Interviewer: What surface does this minibinder cover on its target, a GCN5 family acetyltransferase from Pseudoalteromonas?

The target sequence is: MKAETIIRKAREQDVPCLSVLSSKVWLATYAKEGVKPEYADFVVNNFNTESFLQDINSLDKTILVAEQEGILQGYLLANKQSHYQGQSEFGYEIDRLYVDAQFKGLGIGKALLQRCQNELGPKFWLYTWVENDANDFYKHLGLTNIGQLTFDFHGVKIQNWVYSSVRLA

The 80-residue starting binder is: SIVEFPAAEGDPEFQRVKAQARGTADRILAVEARMERRGAAGASREQREEDEAELKRLERELAMYKEMMRMRHKRNQQQQ

Predicted structure:
């Protein structure tokens, strides 16, 4: 049996891998037709070293990594002060849950969420674009669809489903 | 509920992403208008599939820009 996947808090030495993995996952999700200059600019500017160092050192954020023998397989970013519609009923936000596609199907996303609940408490919420493949994953985990967030930009609506570990009465 | 982003005039990266998102949104509306015209004129299967594929690509792009704006918005709120 291979060494088990380790779930732990991110450290500053993880930052290069966090940056590269984030770009890899983001591009796989959105750049289905290839990488345009604006996509490259985004991932370079928004998944950079300074951003991750800021998040790792923030009292309001927690980054958990999944790694096996030094290979980063995925990570979770929780925002402890972000509450659905400003109410603590649904707990903290899972801001990112990125798992490298070559390690999908191994339970890594579930393990990251379980560890997050052990560290920060059982109640969380998240939202994702209605066309995101991740919707099936959240439903399979038994998360409750608690609503919809719709972003309106110049008359075009971007619909997102909202999930929580908290069940509706 | 519907969410609108506030103006972030002091954040140049947010403004650049917003401008890109505006262009993508305008193209989505143009494609939707074209799909309506072609439907009324009896669009072929090939025309419908082409339009639907283009719309999917643009919607994915706009969702990407929305996430970019969300990330900047949340970071700005944390600094306050």
């Amino acid at each position: 049996m291979k060494a088990e996947t380790i779930i732990r808090k991110a450290r500053e030495q993880d930052v290069p891998c966090l940056s590269v993995l984030s770009s890899k996952v983001w591009l796989a999700t959105y750049a289905k037709e290839g990488v345009k200059p604006e996509y490259a600019d985004f991932v370079v500017n928004n998944f950079n070293t300074e951003s991750f160092l800021q998040d790792i050192n923030s009292l309001d954020k927690t980054i958990l990594v999944a790694e096996q023998e030094g290979i980063l397989q995925g990570y979770l970013l929780a925002n402890k002060q972000s509450h659905y519609q400003g109410q603590s009923e649904f707990g903290y936000e899972i801001d990112r849950l990125y798992v490298d596609a070559q390690f999908k199907g191994l339970g890594i996303g579930k393990a990251l969420l379980q560890r997050c609940q052990n560290e920060l408490g059982p109640k969380f919420w998240l939202y994702t674009w209605v066309e995101n493949d991740a919707n099936d994953f959240y439903k399979h985990l038994g998360l409750t669809n608690i609503g919809q967030l719709t972003f309106d930009f110049h008359g075009v609506k971007i619909q997102n489903w909202v999930y929580s570990s908290v069940r509706l009465a | 509920s519907i969410v609108e982003f506030p103006a972030a005039e002091g954040d140049p990266e947010f403004q650049r992403v917003k401008a890109q998102a505006r262009g993508t949104a305008d193209r989505i509306l143009a494609v939707e208008a074209r799909m309506e015209r072609r439907g009324a004129a009896g669009a072929s299967r090939e025309q419908r599939e082409e339009d639907e594929a283009e719309l999917k690509r643009l919607e994915r792009e706009l969702a990407m820009y929305k996430e970019m704006m969300r990330m900047r918005h949340k970071r700005n709120q944390q600094q306050q």

Designer: It covers helices and strands rich in aromatic side chains, with charged residues alongside. Two binder helices lie against them, and the binder's N-terminal loop pairs with a target strand. All structures and binding effects here are computed, and none has been checked by experiment.

Interviewer: What happens with I2L and E13Y together?

Designer: The pair is computed to be neutral. In the loop, L2 rests against target T150 and D152, which I2 only grazes, and Y13 in the first helix reaches target D41 and F42. The added contact brings no clear benefit, so the starting design remains the reference, our best so far.

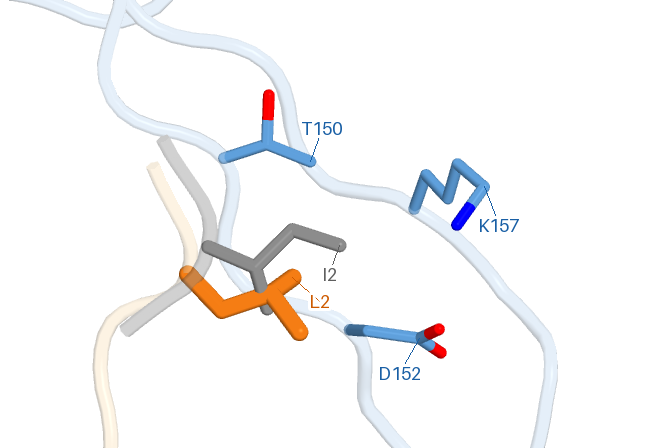
I2L near target T150, D152 and K157, with the old side chain gray, the new one orange and target residues blue. Here and below, any dashes link polar atoms that lie close in one sampled model; the text counts only contacts that most of the models share.

Interviewer: And K74R, in the second helix?

Designer: Predicted binding is about the same, so lysine stays. K74 forms a salt bridge with target E93, while arginine bridges to both E93 and D95. Either long, positive side chain seems to suit this acidic patch.

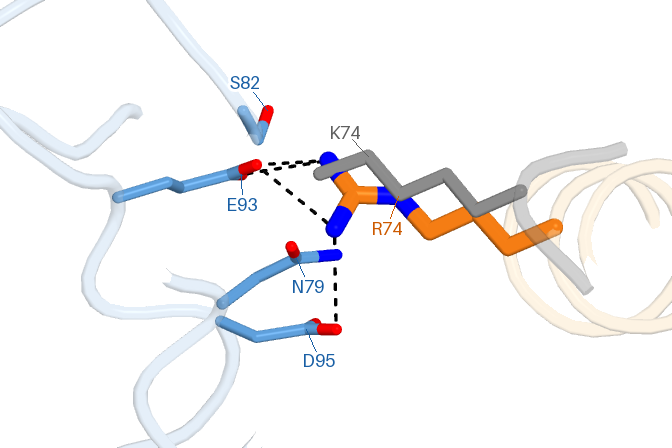
K74R with target N79, S82, E93 and D95.

Interviewer: What about K74N?

Designer: That change is predicted to diminish binding greatly and is dropped. The variant cannot be placed reliably on the target, so its contacts are unknown. Asparagine is short and uncharged, making loss of the bridge to target E93 a likely cause.

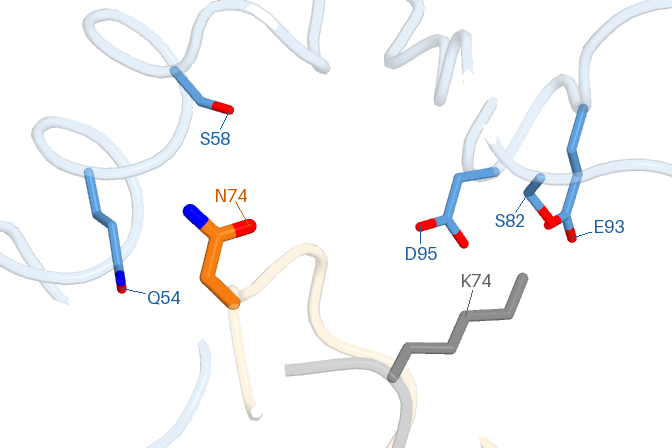
K74N overlaid on the earlier pose, with target Q54, S58, S82, E93 and D95.

Interviewer: How does R22L fare in the first helix?

Designer: It is computed to make little difference and is not kept. Arginine lies against target H154, whereas leucine meets V156, apparently an even trade.

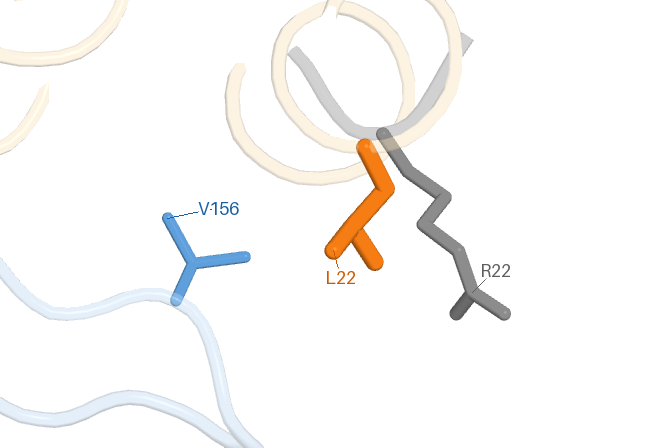
R22L beside target V156, with the old binder overlaid on the new pose.

Interviewer: And L29A, further along that helix?

Designer: Predicted binding holds level, and the reference stands. Neither side chain touches the target consistently. Elsewhere, binder F14 gains contact with target F153 while binder K66 loses its hydrogen bond to target N160, and such shifts may cancel.

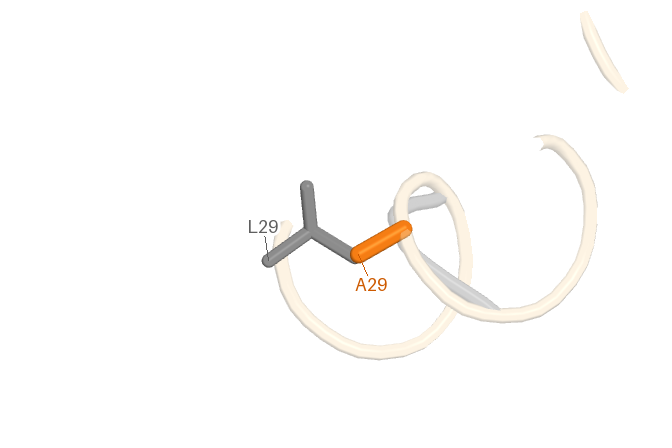
L29A, with the old binder overlaid on the new pose.

Interviewer: What does Q20L do?

Designer: It is predicted to boost binding, and this variant becomes the reference. Glutamine, in the first helix, only brushes target E38, while leucine settles against it, plausibly using the nonpolar stem of the glutamate. Binder E61 also gains a salt bridge with target K36.

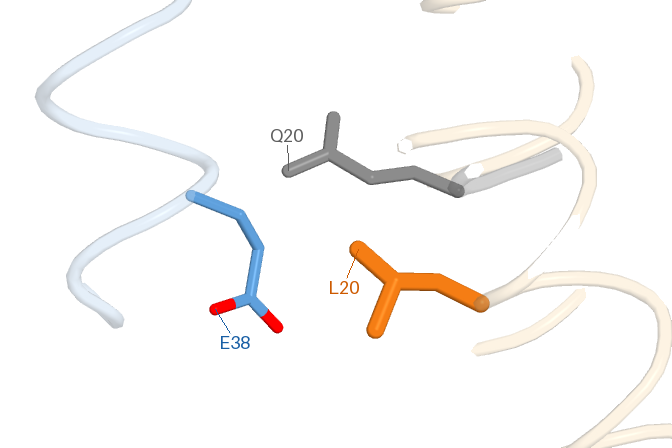
Q20L beside target E38.

Interviewer: What about E4Y in the loop?

Designer: It is computed to be neutral and is left out. Neither glutamate nor tyrosine holds a lasting target contact, so the ring seems to find no partner.

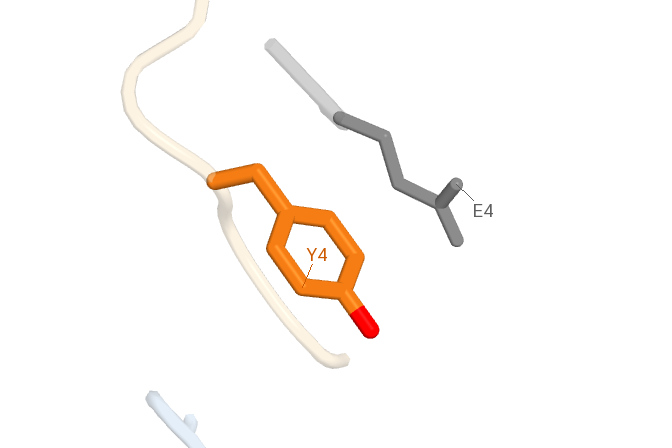
E4Y, with the old binder overlaid on the new pose.

Interviewer: And M71R in the second helix?

Designer: This variant is predicted to bind more weakly, so methionine stays. M71 nestles against target F42 and F47. Arginine keeps F42 and gains a salt bridge and a backbone hydrogen bond with target D95, but loses F47 and approaches the positive R96. The polar gains probably fail to repay the lost packing and the repulsion.

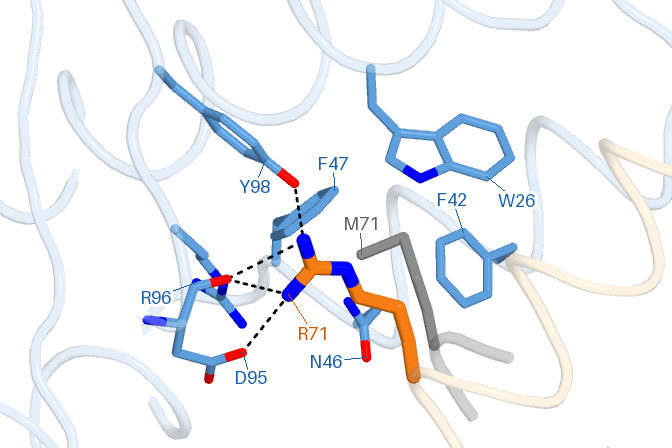
M71R among target W26, F42, N46, F47, D95, R96 and Y98.

Interviewer: How does K74N behave with L20 present?

Designer: It is again computed to be strongly unfavorable and is rejected. In this reference, K74 bridges to target E93 and D95 and leans on Y127. Asparagine gives no dependable bound arrangement, reinforcing the inference that this site needs reach and positive charge.

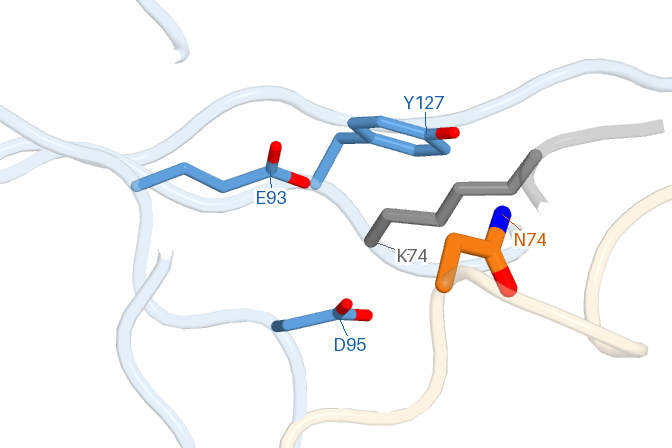
K74N overlaid on the earlier pose, with target E93, D95 and Y127.

Interviewer: What about E4S?

Designer: Predicted binding is essentially unchanged, and so is the reference. Serine, like glutamate and tyrosine, makes no persistent target contact, suggesting a tolerant position.

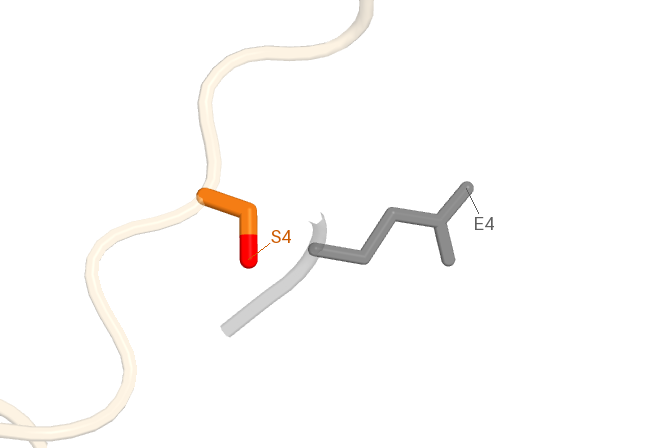
E4S, with the old binder overlaid on the new pose.

Interviewer: And E59F in the second helix?

Designer: The variant is predicted to bind much more tightly and becomes the reference, carrying L20 with it. E59 has no stable partner in the preceding reference, whereas phenylalanine lies against target V156 and I158. Covering these hydrophobic strand residues with a large ring probably explains the gain.

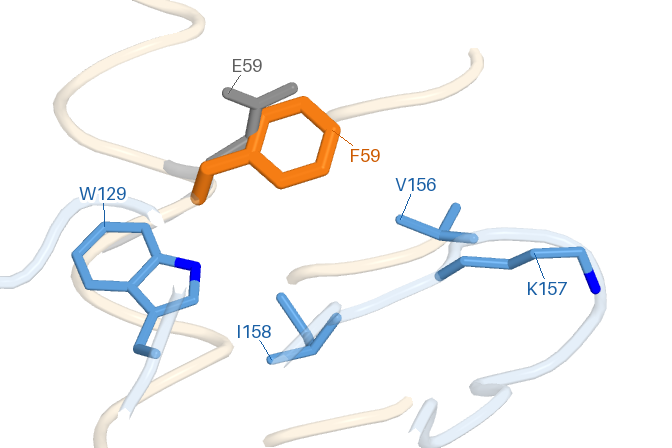
E59F with target W129, V156, K157 and I158, the old binder overlaid on the new pose.

Interviewer: What happens when E67R comes with R70P?

Designer: Together they are predicted to diminish binding, and neither is kept. Binder R70 has a salt bridge to target D95 and rests on Y127, and proline loses both. Binder R67 gives up glutamate's contact with target Y30 and hydrogen-bonds to the backbones of D95 and Y127. The binder shifts, and its S1 loses backbone pairing with the target. Proline may also distort the second helix, but the two effects cannot be separated.

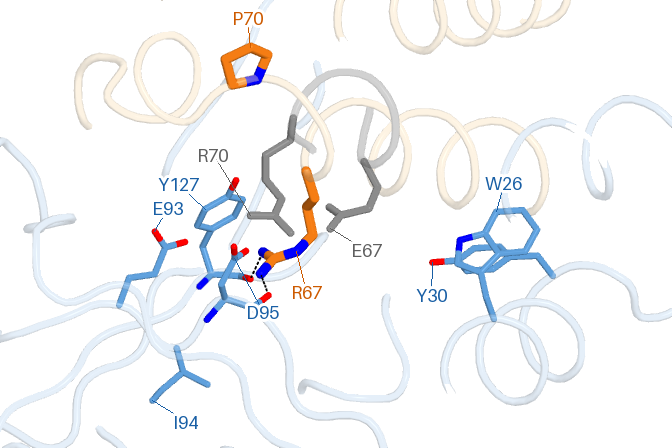
E67R and R70P with target W26, Y30, E93, I94, D95 and Y127.

Interviewer: How about A25I with A63L?

Designer: That combination is computed to be unfavorable, so both alanines stay. The larger residues keep the old partners, with I25 adding target H154 and L63 adding target Y30. However, binder A21 loses target F153, and binder E61 loses its hydrogen bond to target Y39. Extra bulk at either site may disturb a close fit.

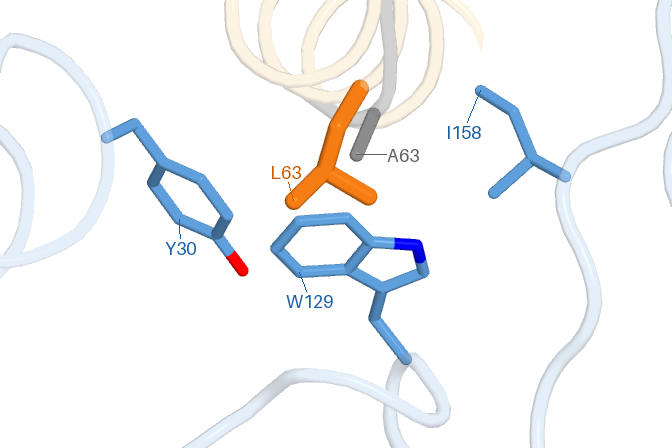
A63L with target Y30, W129 and I158.

Interviewer: And L20V with R75K?

Designer: This variant is predicted to bind more weakly and is set aside. Valine still meets target E38. Binder R75 touches target S51, hydrogen-bonds to Q54 and forms a salt bridge with D55, while lysine merely skims N45 and N46. Losing that network is a plausible cause, though the smaller valine could contribute.

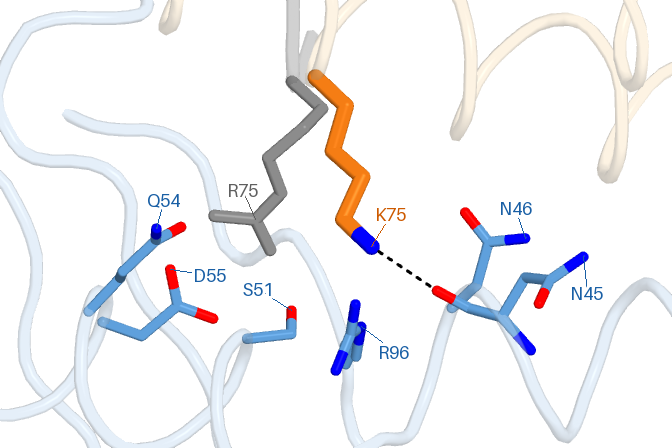
R75K with target N45, N46, S51, Q54, D55 and R96.

Interviewer: What do R22D and E67D do together?

Designer: They are computed to be favorable, and both enter the reference. D22 keeps arginine's contact with target H154, and nearby binder D26 gains a hydrogen bond to that histidine. D67 stays against target Y30 and adds a hydrogen bond to target W26, which binder M71 now touches too. The shorter acid may fit better there, but neither change can be credited alone.

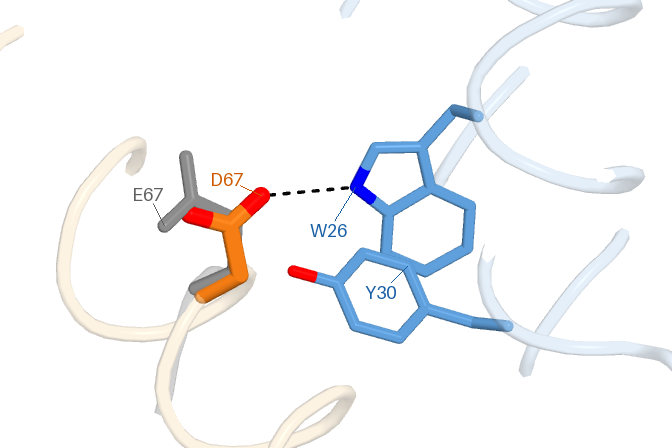
E67D with target W26 and Y30.

Interviewer: Which design is best overall?

Designer: The one carrying Q20L, R22D, E59F and E67D. It is predicted to bind much more tightly than the start, with a confidently modeled interface.

Its sequence is: SIVEFPAAEGDPEFQRVKALADGTADRILAVEARMERRGAAGASREQREEDEAELKRLFRELAMYKDMMRMRHKRNQQQQ

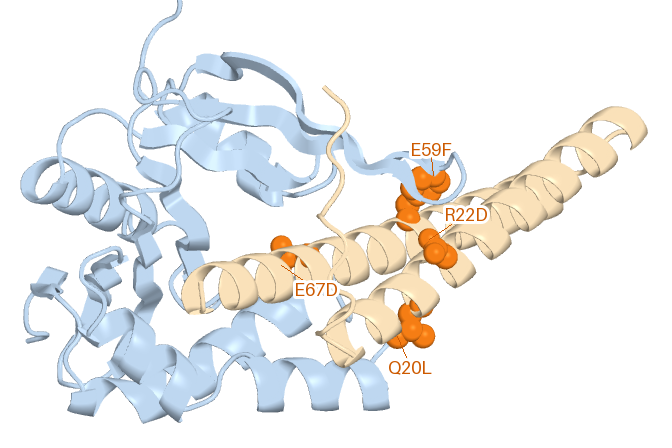
The final complex, with the target pale blue, the binder pale orange and side chains that differ from the start as orange spheres.

Interviewer: What does this target want from a binder?

Designer: The predictions favor hydrophobic packing bordered by well-placed polar groups. Binder M64, M68 and M71 cover the aromatic surface around target W26, Y39 and F42, although only position 71 is varied here. They also favor phenylalanine at binder position 59, near target V156, and leucine at 20, against target E38.

Among polar sites, the models prefer lysine or arginine at binder position 74, facing target E93 and D95. Paired changes support, less directly, arginines at 70 and 75, aspartates at 22 and 67, and small residues at 25 and 63. The binder's N-terminal loop pairs through its backbone and tolerates the substitutions tried.

The predictions argue against a short, neutral residue at binder position 74 and arginine at 71, and probably against proline at 70 or added bulk where alanine already fits.